# An antibody Fv against a Xenorhabdus carrier domain-containing protein

The starting design is an antibody Fv that sits on a mostly helical face of a carrier domain-containing protein from Xenorhabdus. Every structure and outcome here is computed, and none is measured.

Target: MTDPELKNWLIDYLTPYFQRHDIPIGVHVSFDSLGLDSSSRVTLIAQLEKVLQKKLDPILGYEYPTIQSLTEYILQSEQTS

Starting design: VH: QVQLQESGPGLVKPSETLSLTCTVSGFSIDPNFNHWVRQAPGKGLEWLGVINDVGLAAYNTPFTSRLTISVDTSKNQFSLKLSSVTAADTAVYYCARRDVRQKMHWGQGTLVTVSS VL: EIVLTQSPDFQSVTPKEKVTITCRASQSVDDYLHWYQQKPDQSPKLLIKHASELVSGIPSRFSGSGSGTDFTLTINSLEAEDAATYYCQQYGSATQTFGQGTKLEIK

The two are predicted to dock like this:
């Protein structure tokens, strides 16, 4: 999965949060600013597991709390794994 | 192959609610984004909104008071309801679904006419 | 709302010519822009995603370029089957919008 594909998926998934908070779409906006609570972050990671077809630690939604940082982690881990 | 099919009444009276359903079939169970787009006769494309498979929706601003998009993943369906319609809402309505590779899968479209 | 303005609205073109269509956004959309082709009585077809990424199965004569506010769709050697209306679409804001369309006809 390429960087543009993963970022675009995350943007699409998070668009309702951007709209609800009247925040311009941006890959550096924190999930805290978007109003994601603990269950929303777990749900995001679970959906991302389906996209990537692999298990992910739910803590990733906290450790990498932006589209940019989460994408960087995922793509770096695919290169070294 | 992912296939989308719009269904619903082709004629709606002014002030009533336009209701459409999109049925998705094929091999995709991946998380996807479900869009409604319309096109008035002889006019360009107009995005109405999107809903993801977990029920989170975003709407085009002029429609936020009249439009509801919903999803029923157990039936592989998503739906549109547009209230208080006028002749300006006459259009071909398309459902569309973006997959994880960013390909868009479009339905064939259904003409809805708002007329007395 | 981000307004997309395409140019030209209409162009009559000769096969094998290079065709250029532009899309200008009223605000930056970075590279969050798609290009579509629509033939009469058909659904739109995605050609270019993410400003410049050719979609699998689309002929290589199609290409996209640009970022920010200025975007270009290019058809390097027009074929008769390319007669259609072309739309840009931005998703750089929570409300997505389409350009007004560019109709290409064969001379």
């Amino acid at each position: 999965m390429t960087d543009p594909e993963l970022k675009n998926w995350l943007i699409d998934y998070l668009t309702p949060y951007f709209q609800r908070h009247d925040i311009p779409i941006g890959v550096h906006v924190s999930f805290d600013s978007l109003g994601l609570d603990s269950s929303s972050r777990v749900t995001l990671i679970a959906q991302l597991e389906k996209v990537l077809q692999k298990k992910l630690d739910p803590i990733l939604g906290y450790e990498y709390p932006t589209i940019q940082s989460l994408t960087e982690y995922i793509l770096q881990s695919e290169q070294t794994s | 192959q992912v296939q989308l099919q719009e269904s619903g009444p082709g004629l709606v009276k002014p002030s009533e609610t336009l209701s459409l359903t999109c049925t998705v079939s094929g091999f995709s169970i991946d998380p996807n984004f479900n869009h409604w787009v319309r096109q008035a006769p002889g006019k360009g494309l107009e995005w109405l909104g999107v809903i993801n498979d977990v029920g989170l929706a975003a709407y085009n601003t002029p429609f936020t008071s009249r439009l509801t998009i919903s999803v029923d993943t157990s039936k592989n369906q998503f739906s549109l309801k547009l209230s208080s319609v006028t002749a300006a809402d006459t259009a071909v309505y398309y459902c569309a679904r973006r997959d994880v590779r960013q390909k868009m899968h479009w339905g064939q479209g259904t003409l809805v006419t708002v007329s007395s | 709302e981000i307004v997309l303005t395409q140019s030209p609205d209409f162009q009559s073109v000769t096969p094998k010519e290079k065709v250029t269509i532009t899309c200008r956004a009223s605000q930056s959309v970075d590279d969050y822009l798609h290009w579509y082709q629509q033939k009469p009585d058909q659904s739109p077809k995605l050609l270019i995603k993410h400003a410049s990424e050719l979609v699998s199965g689309i002929p290589s004569r199609f290409s996209g370029s640009g970022s920010g506010t200025d975007f270009t769709l290019t058809i390097n050697s027009l074929e008769a089957e390319d007669a259609a209306t072309y739309y840009c679409q931005q998703y750089g804001s929570a409300t997505q919008t389409f350009g007004q369309g560019t109709k290409l006809e064969i001379k």

Binder residues are marked HC (heavy chain) or LC (light chain), and unmarked residues are the target's. Numbering is sequential along each chain.

HC P31, HC F33 and HC V54 cover the patch around W9 and Y13, while HC L56 rests on P16 and Y17. HC R98 forms a salt bridge with D12, and HC R101 and LC K49 pair with E5. HC Q102 and LC Y91 hydrogen-bond to N8.

## The heavy-chain loops

Problem: What does HC N52->Y do in CDR-H2?

Solution: The candidate ranks far lower than the start. Asparagine only grazes Y13, and with tyrosine the complex cannot be placed reliably. The ring may be too large for the space.

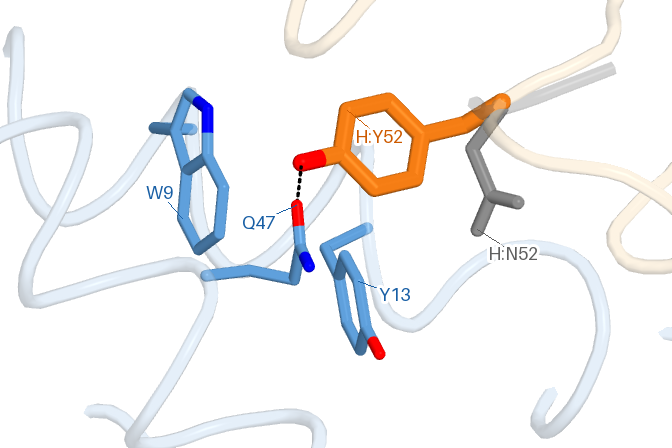
HC N52->Y near W9, Y13 and Q47, with the old side chain gray, the new one orange and target residues blue. Dashes in these pictures mark polar contacts in a single prediction; the description keeps to bonds found in a majority of the models.

Problem: How does HC L56->I fare in the same loop?

Solution: Predicted affinity falls sharply. Both isomers lie against P16 and Y17, but HC V54 loses Y13. Branching closer to the backbone may disturb the loop's fit.

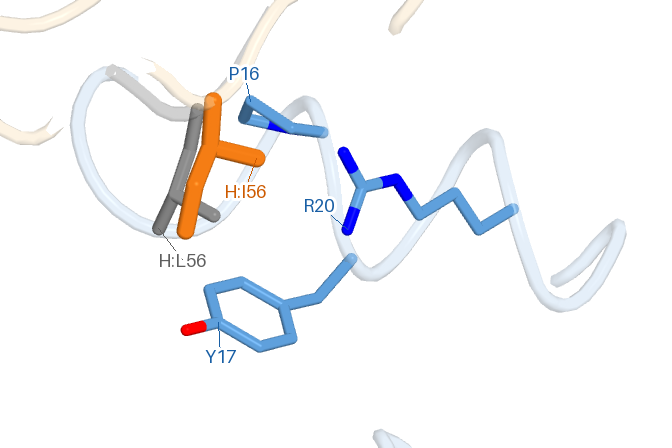
HC L56->I beside P16, Y17 and R20.

Problem: What follows from HC P31->G in CDR-H1 with LC E53->T in CDR-L2?

Solution: The pair is computed to be very unfavorable. Proline's packing against W9, Q47, K50 and V51 gives way to a backbone hydrogen bond to W9. Threonine lets go of P4, and HC V54 leaves Y13 and Q47. Lost packing is a likely cause, though neither mutation can be singled out.

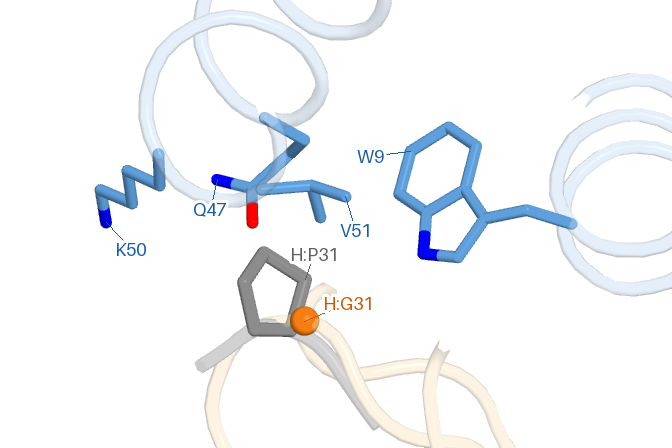
HC P31->G with W9, Q47, K50 and V51.

Problem: What about HC Q102->G in CDR-H3?

Solution: Predicted binding is reduced. Glutamine lies against N8 and hydrogen-bonds to it, whereas glycine makes no lasting contact, which probably explains the drop.

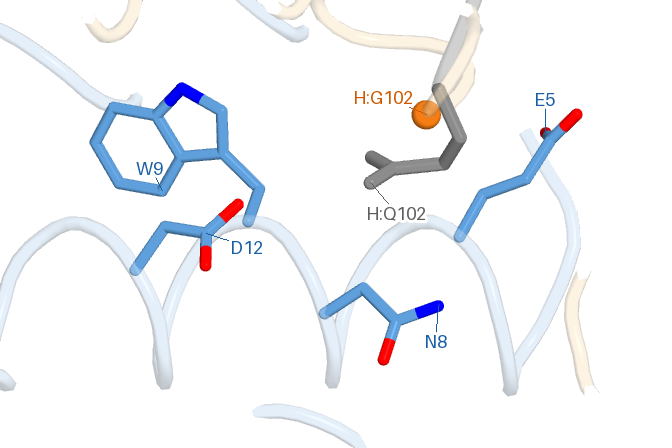
HC Q102->G near E5, N8, W9 and D12.

Problem: How does HC D53->P in CDR-H2 compare?

Solution: It ranks higher and becomes the best design so far. Aspartate has no stable partner, while proline lays its nonpolar ring against Y13. HC N52 gains a hydrogen bond to the Y13 backbone and HC A58 reaches T15, though HC P31 loses Q47. Proline may also steady the loop.

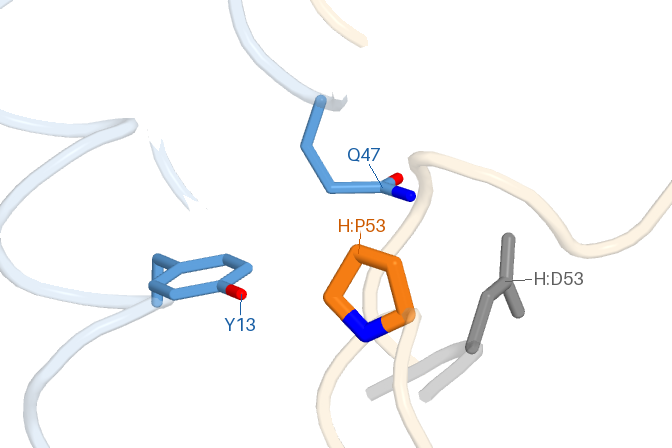
HC D53->P beside Y13 and Q47.

## The light-chain edge, CDR-H1 and CDR-H2

Problem: With HC P53 carried forward, what do LC Y32->K in CDR-L1 and LC K49->Q in the framework do?

Solution: Together they are predicted to be harmful. Tyrosine packs against I11, whereas the new lysine only brushes N8 and I11. Glutamine gives up the E5 salt bridge, and LC Y91 loses its packing against N8. Any of these losses could contribute.

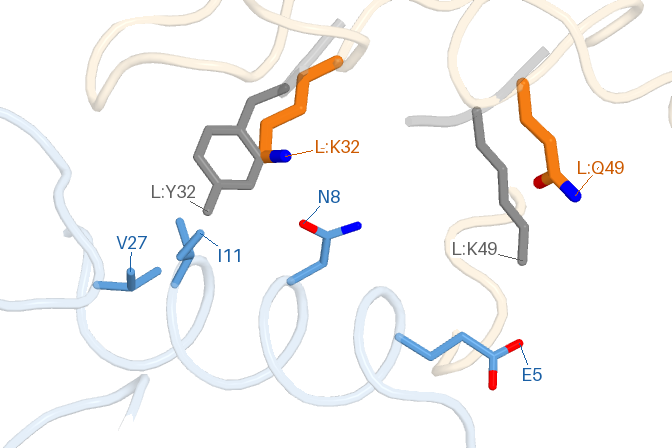
LC Y32->K and LC K49->Q with E5, N8, I11 and V27.

Problem: What happens with HC L56->D and HC Y59->S, both in CDR-H2?

Solution: Predicted binding is greatly reduced. Aspartate keeps the P16 and Y17 contacts and adds a hydrogen bond to Y17 and a salt bridge with R20. Serine preserves the backbone hydrogen bond to Q19. These contacts do not explain the result, but burying a charge or removing the tyrosine ring may be costly.

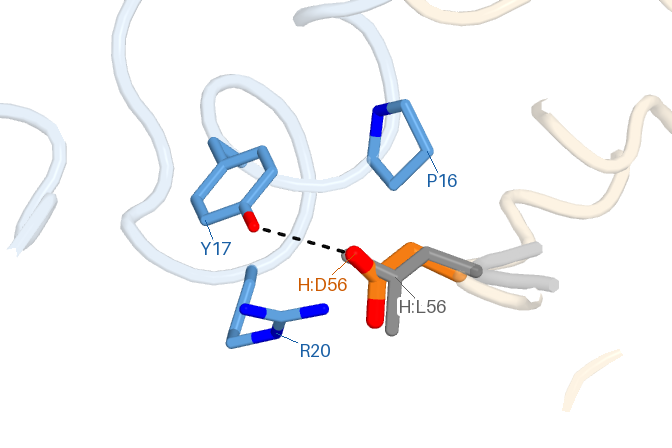
HC L56->D beside P16, Y17 and R20.

Problem: Where does HC I29->L in CDR-H1 rank?

Solution: Predicted binding is essentially unchanged, and the mutation is not kept. Isoleucine has no regular target contact, and leucine merely skims K50.

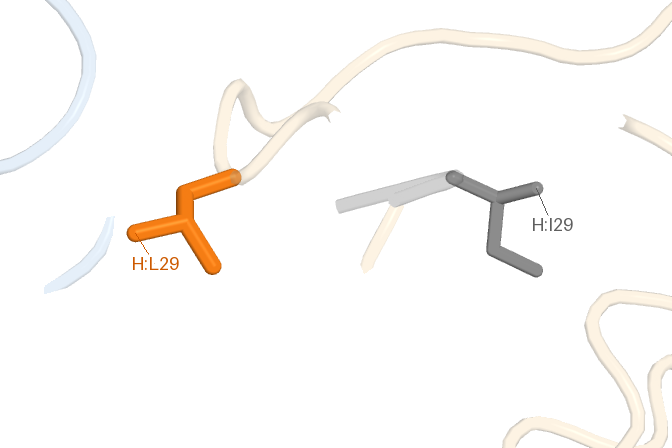
HC I29->L, with the old binder laid onto the new pose and no target residue close enough to draw.

Problem: What is the effect of HC N52->I in CDR-H2?

Solution: This candidate ranks far lower. Isoleucine trades the hydrogen bond to the Y13 backbone for packing against Y13 and P16. HC V54 loses Y13 and Q47, although HC I29 reaches Q53 and HC V100 reaches M1. Taken with the tyrosine result, this suggests the site suits a small polar side chain.

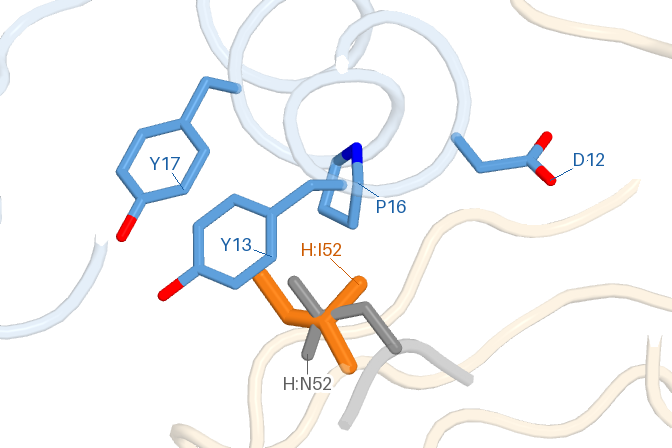
HC N52->I among D12, Y13, P16 and Y17.

## Around Q19 and N8

Problem: What does LC A94->L do in CDR-L3?

Solution: Predicted affinity falls. Alanine touches Q19, and leucine extends to F18 and I25 as well. The wider contact leaves the decline unexplained.

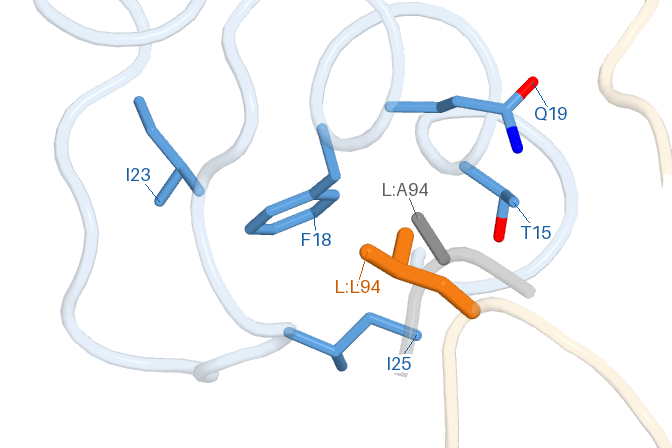
LC A94->L near F18, Q19 and I25.

Problem: How does LC Y91->F fare in the same loop?

Solution: It is computed to be unfavorable. Either ring rests on N8, while LC H50 gains a hydrogen bond to N8 and HC I29 meets Q53. The contacts give no clear cause, though the hydroxyl may suit these polar surroundings.

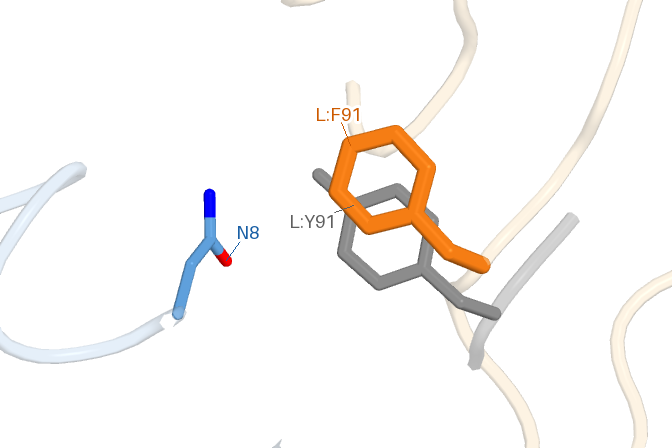
LC Y91->F beside N8.

Problem: And LC A94->Y?

Solution: It is predicted to be harmless but no improvement, so alanine stays. Tyrosine retains Q19, adds F18, D22 and I23, and hydrogen-bonds to D22. As with leucine, covering more surface here brings no predicted gain.

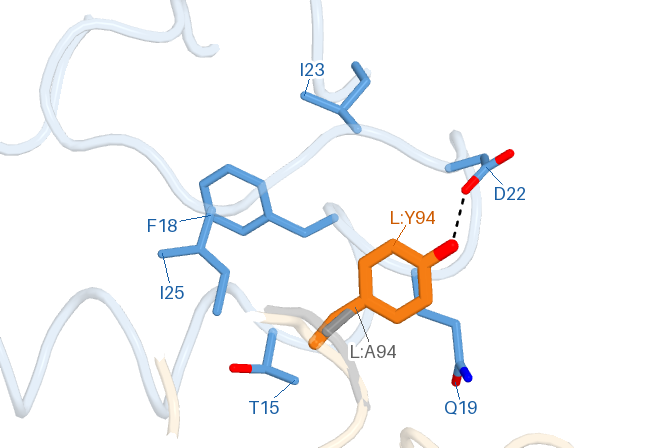
LC A94->Y near F18, Q19, D22 and I23.

Problem: What comes of HC A57->W in CDR-H2?

Solution: Predicted affinity falls steeply. Alanine lightly touches P16 and Q19. Tryptophan brings a backbone hydrogen bond to R20, but neighboring HC A58 loses T15 and P16, suggesting that the bulky ring displaces this stretch.

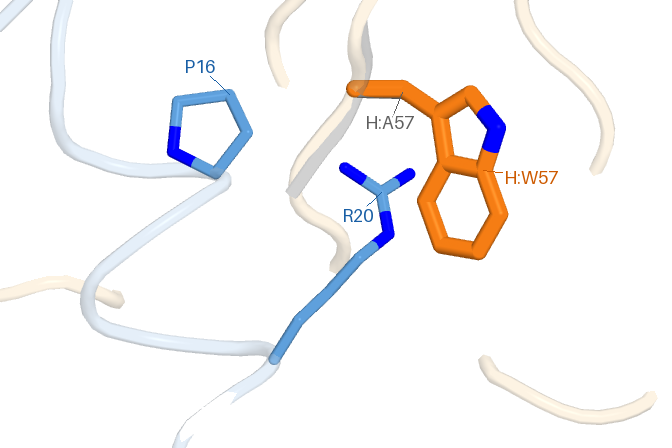
HC A57->W with P16 and R20.

## CDR-H1 and CDR-H3

Problem: What happens when HC I29->L is paired with HC K103->D in CDR-H3?

Solution: The pair ranks higher, and both mutations join the best design so far. Neither position holds a target contact before or after, so the effect is presumably indirect. Since HC I29->L alone changes little, the charge reversal or the combination may be responsible.

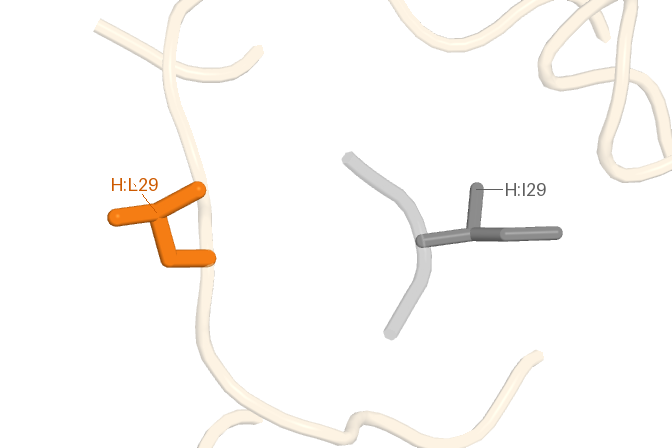
HC I29->L, with the old binder overlaid on the new pose and no target residue near enough to show.

Problem: On that design, what does HC R98->K do in CDR-H3?

Solution: Predicted binding is improved, and lysine is carried forward. It keeps the salt bridge with D12, packs against that residue and adds a hydrogen bond to N8. Its compact charged tip may fit here better than arginine's broad one.

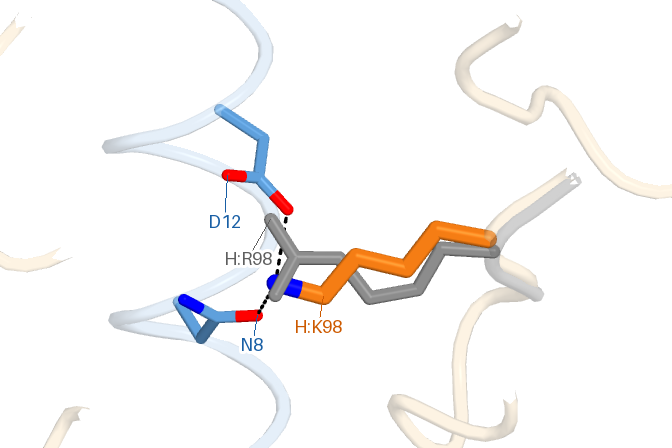
HC R98->K with N8 and D12.

Problem: How does HC K98->H compare?

Solution: The candidate ranks lower, so lysine stays. Histidine touches and hydrogen-bonds to D12, but the salt bridge and the N8 bond are gone. Being shorter and mostly neutral, it probably cannot serve both partners.

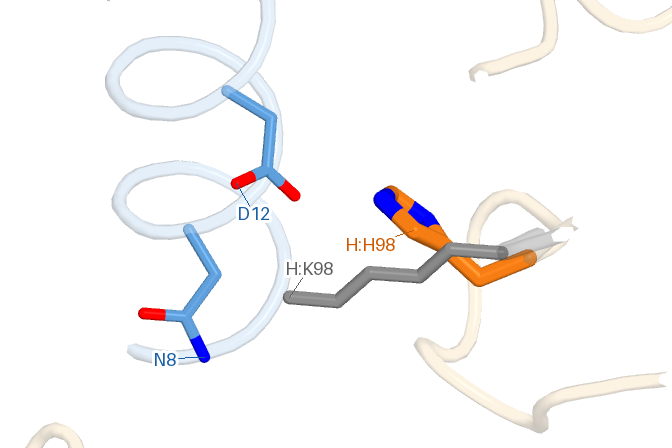
HC K98->H with N8 and D12.

## The whole interface

The best design overall carries HC I29->L, HC D53->P, HC R98->K and HC K103->D. It ranks far higher than the start, and its interface is predicted with confidence.

Final design: VH: QVQLQESGPGLVKPSETLSLTCTVSGFSLDPNFNHWVRQAPGKGLEWLGVINPVGLAAYNTPFTSRLTISVDTSKNQFSLKLSSVTAADTAVYYCARKDVRQDMHWGQGTLVTVSS VL: EIVLTQSPDFQSVTPKEKVTITCRASQSVDDYLHWYQQKPDQSPKLLIKHASELVSGIPSRFSGSGSGTDFTLTINSLEAEDAATYYCQQYGSATQTFGQGTKLEIK

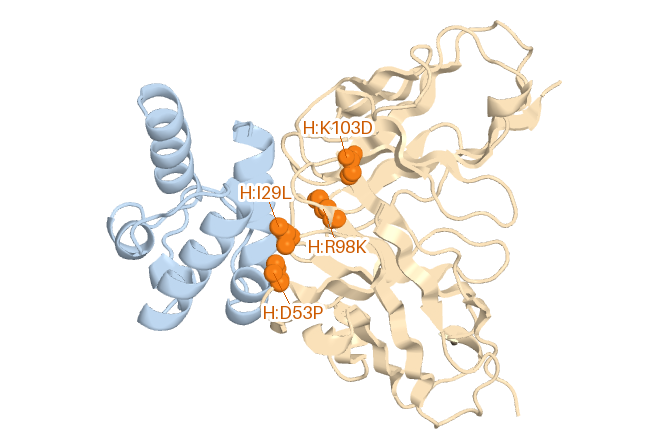
The final complex, with the target pale blue, the binder pale orange and side chains that differ from the start as orange spheres.

The predictions favor close nonpolar packing over W9, Y13, P16 and Y17, supplied by HC P31, HC F33, HC P53, HC V54 and HC L56, with the small polar HC N52 bonding to the Y13 backbone. Around N8 and D12 they favor lysine at HC 98, glutamine at HC 102 and tyrosine at LC 91, while HC R101 pairs with E5 and LC Y32 covers I11. Away from the contacts, they favor HC L29 and HC D103 together.

They disfavor larger or nonpolar replacements at HC 52, isoleucine at HC 56, tryptophan at HC 57 and glycine at HC 102. At LC 94 alanine is enough, since neither larger side chain turns its added contacts into better predicted binding.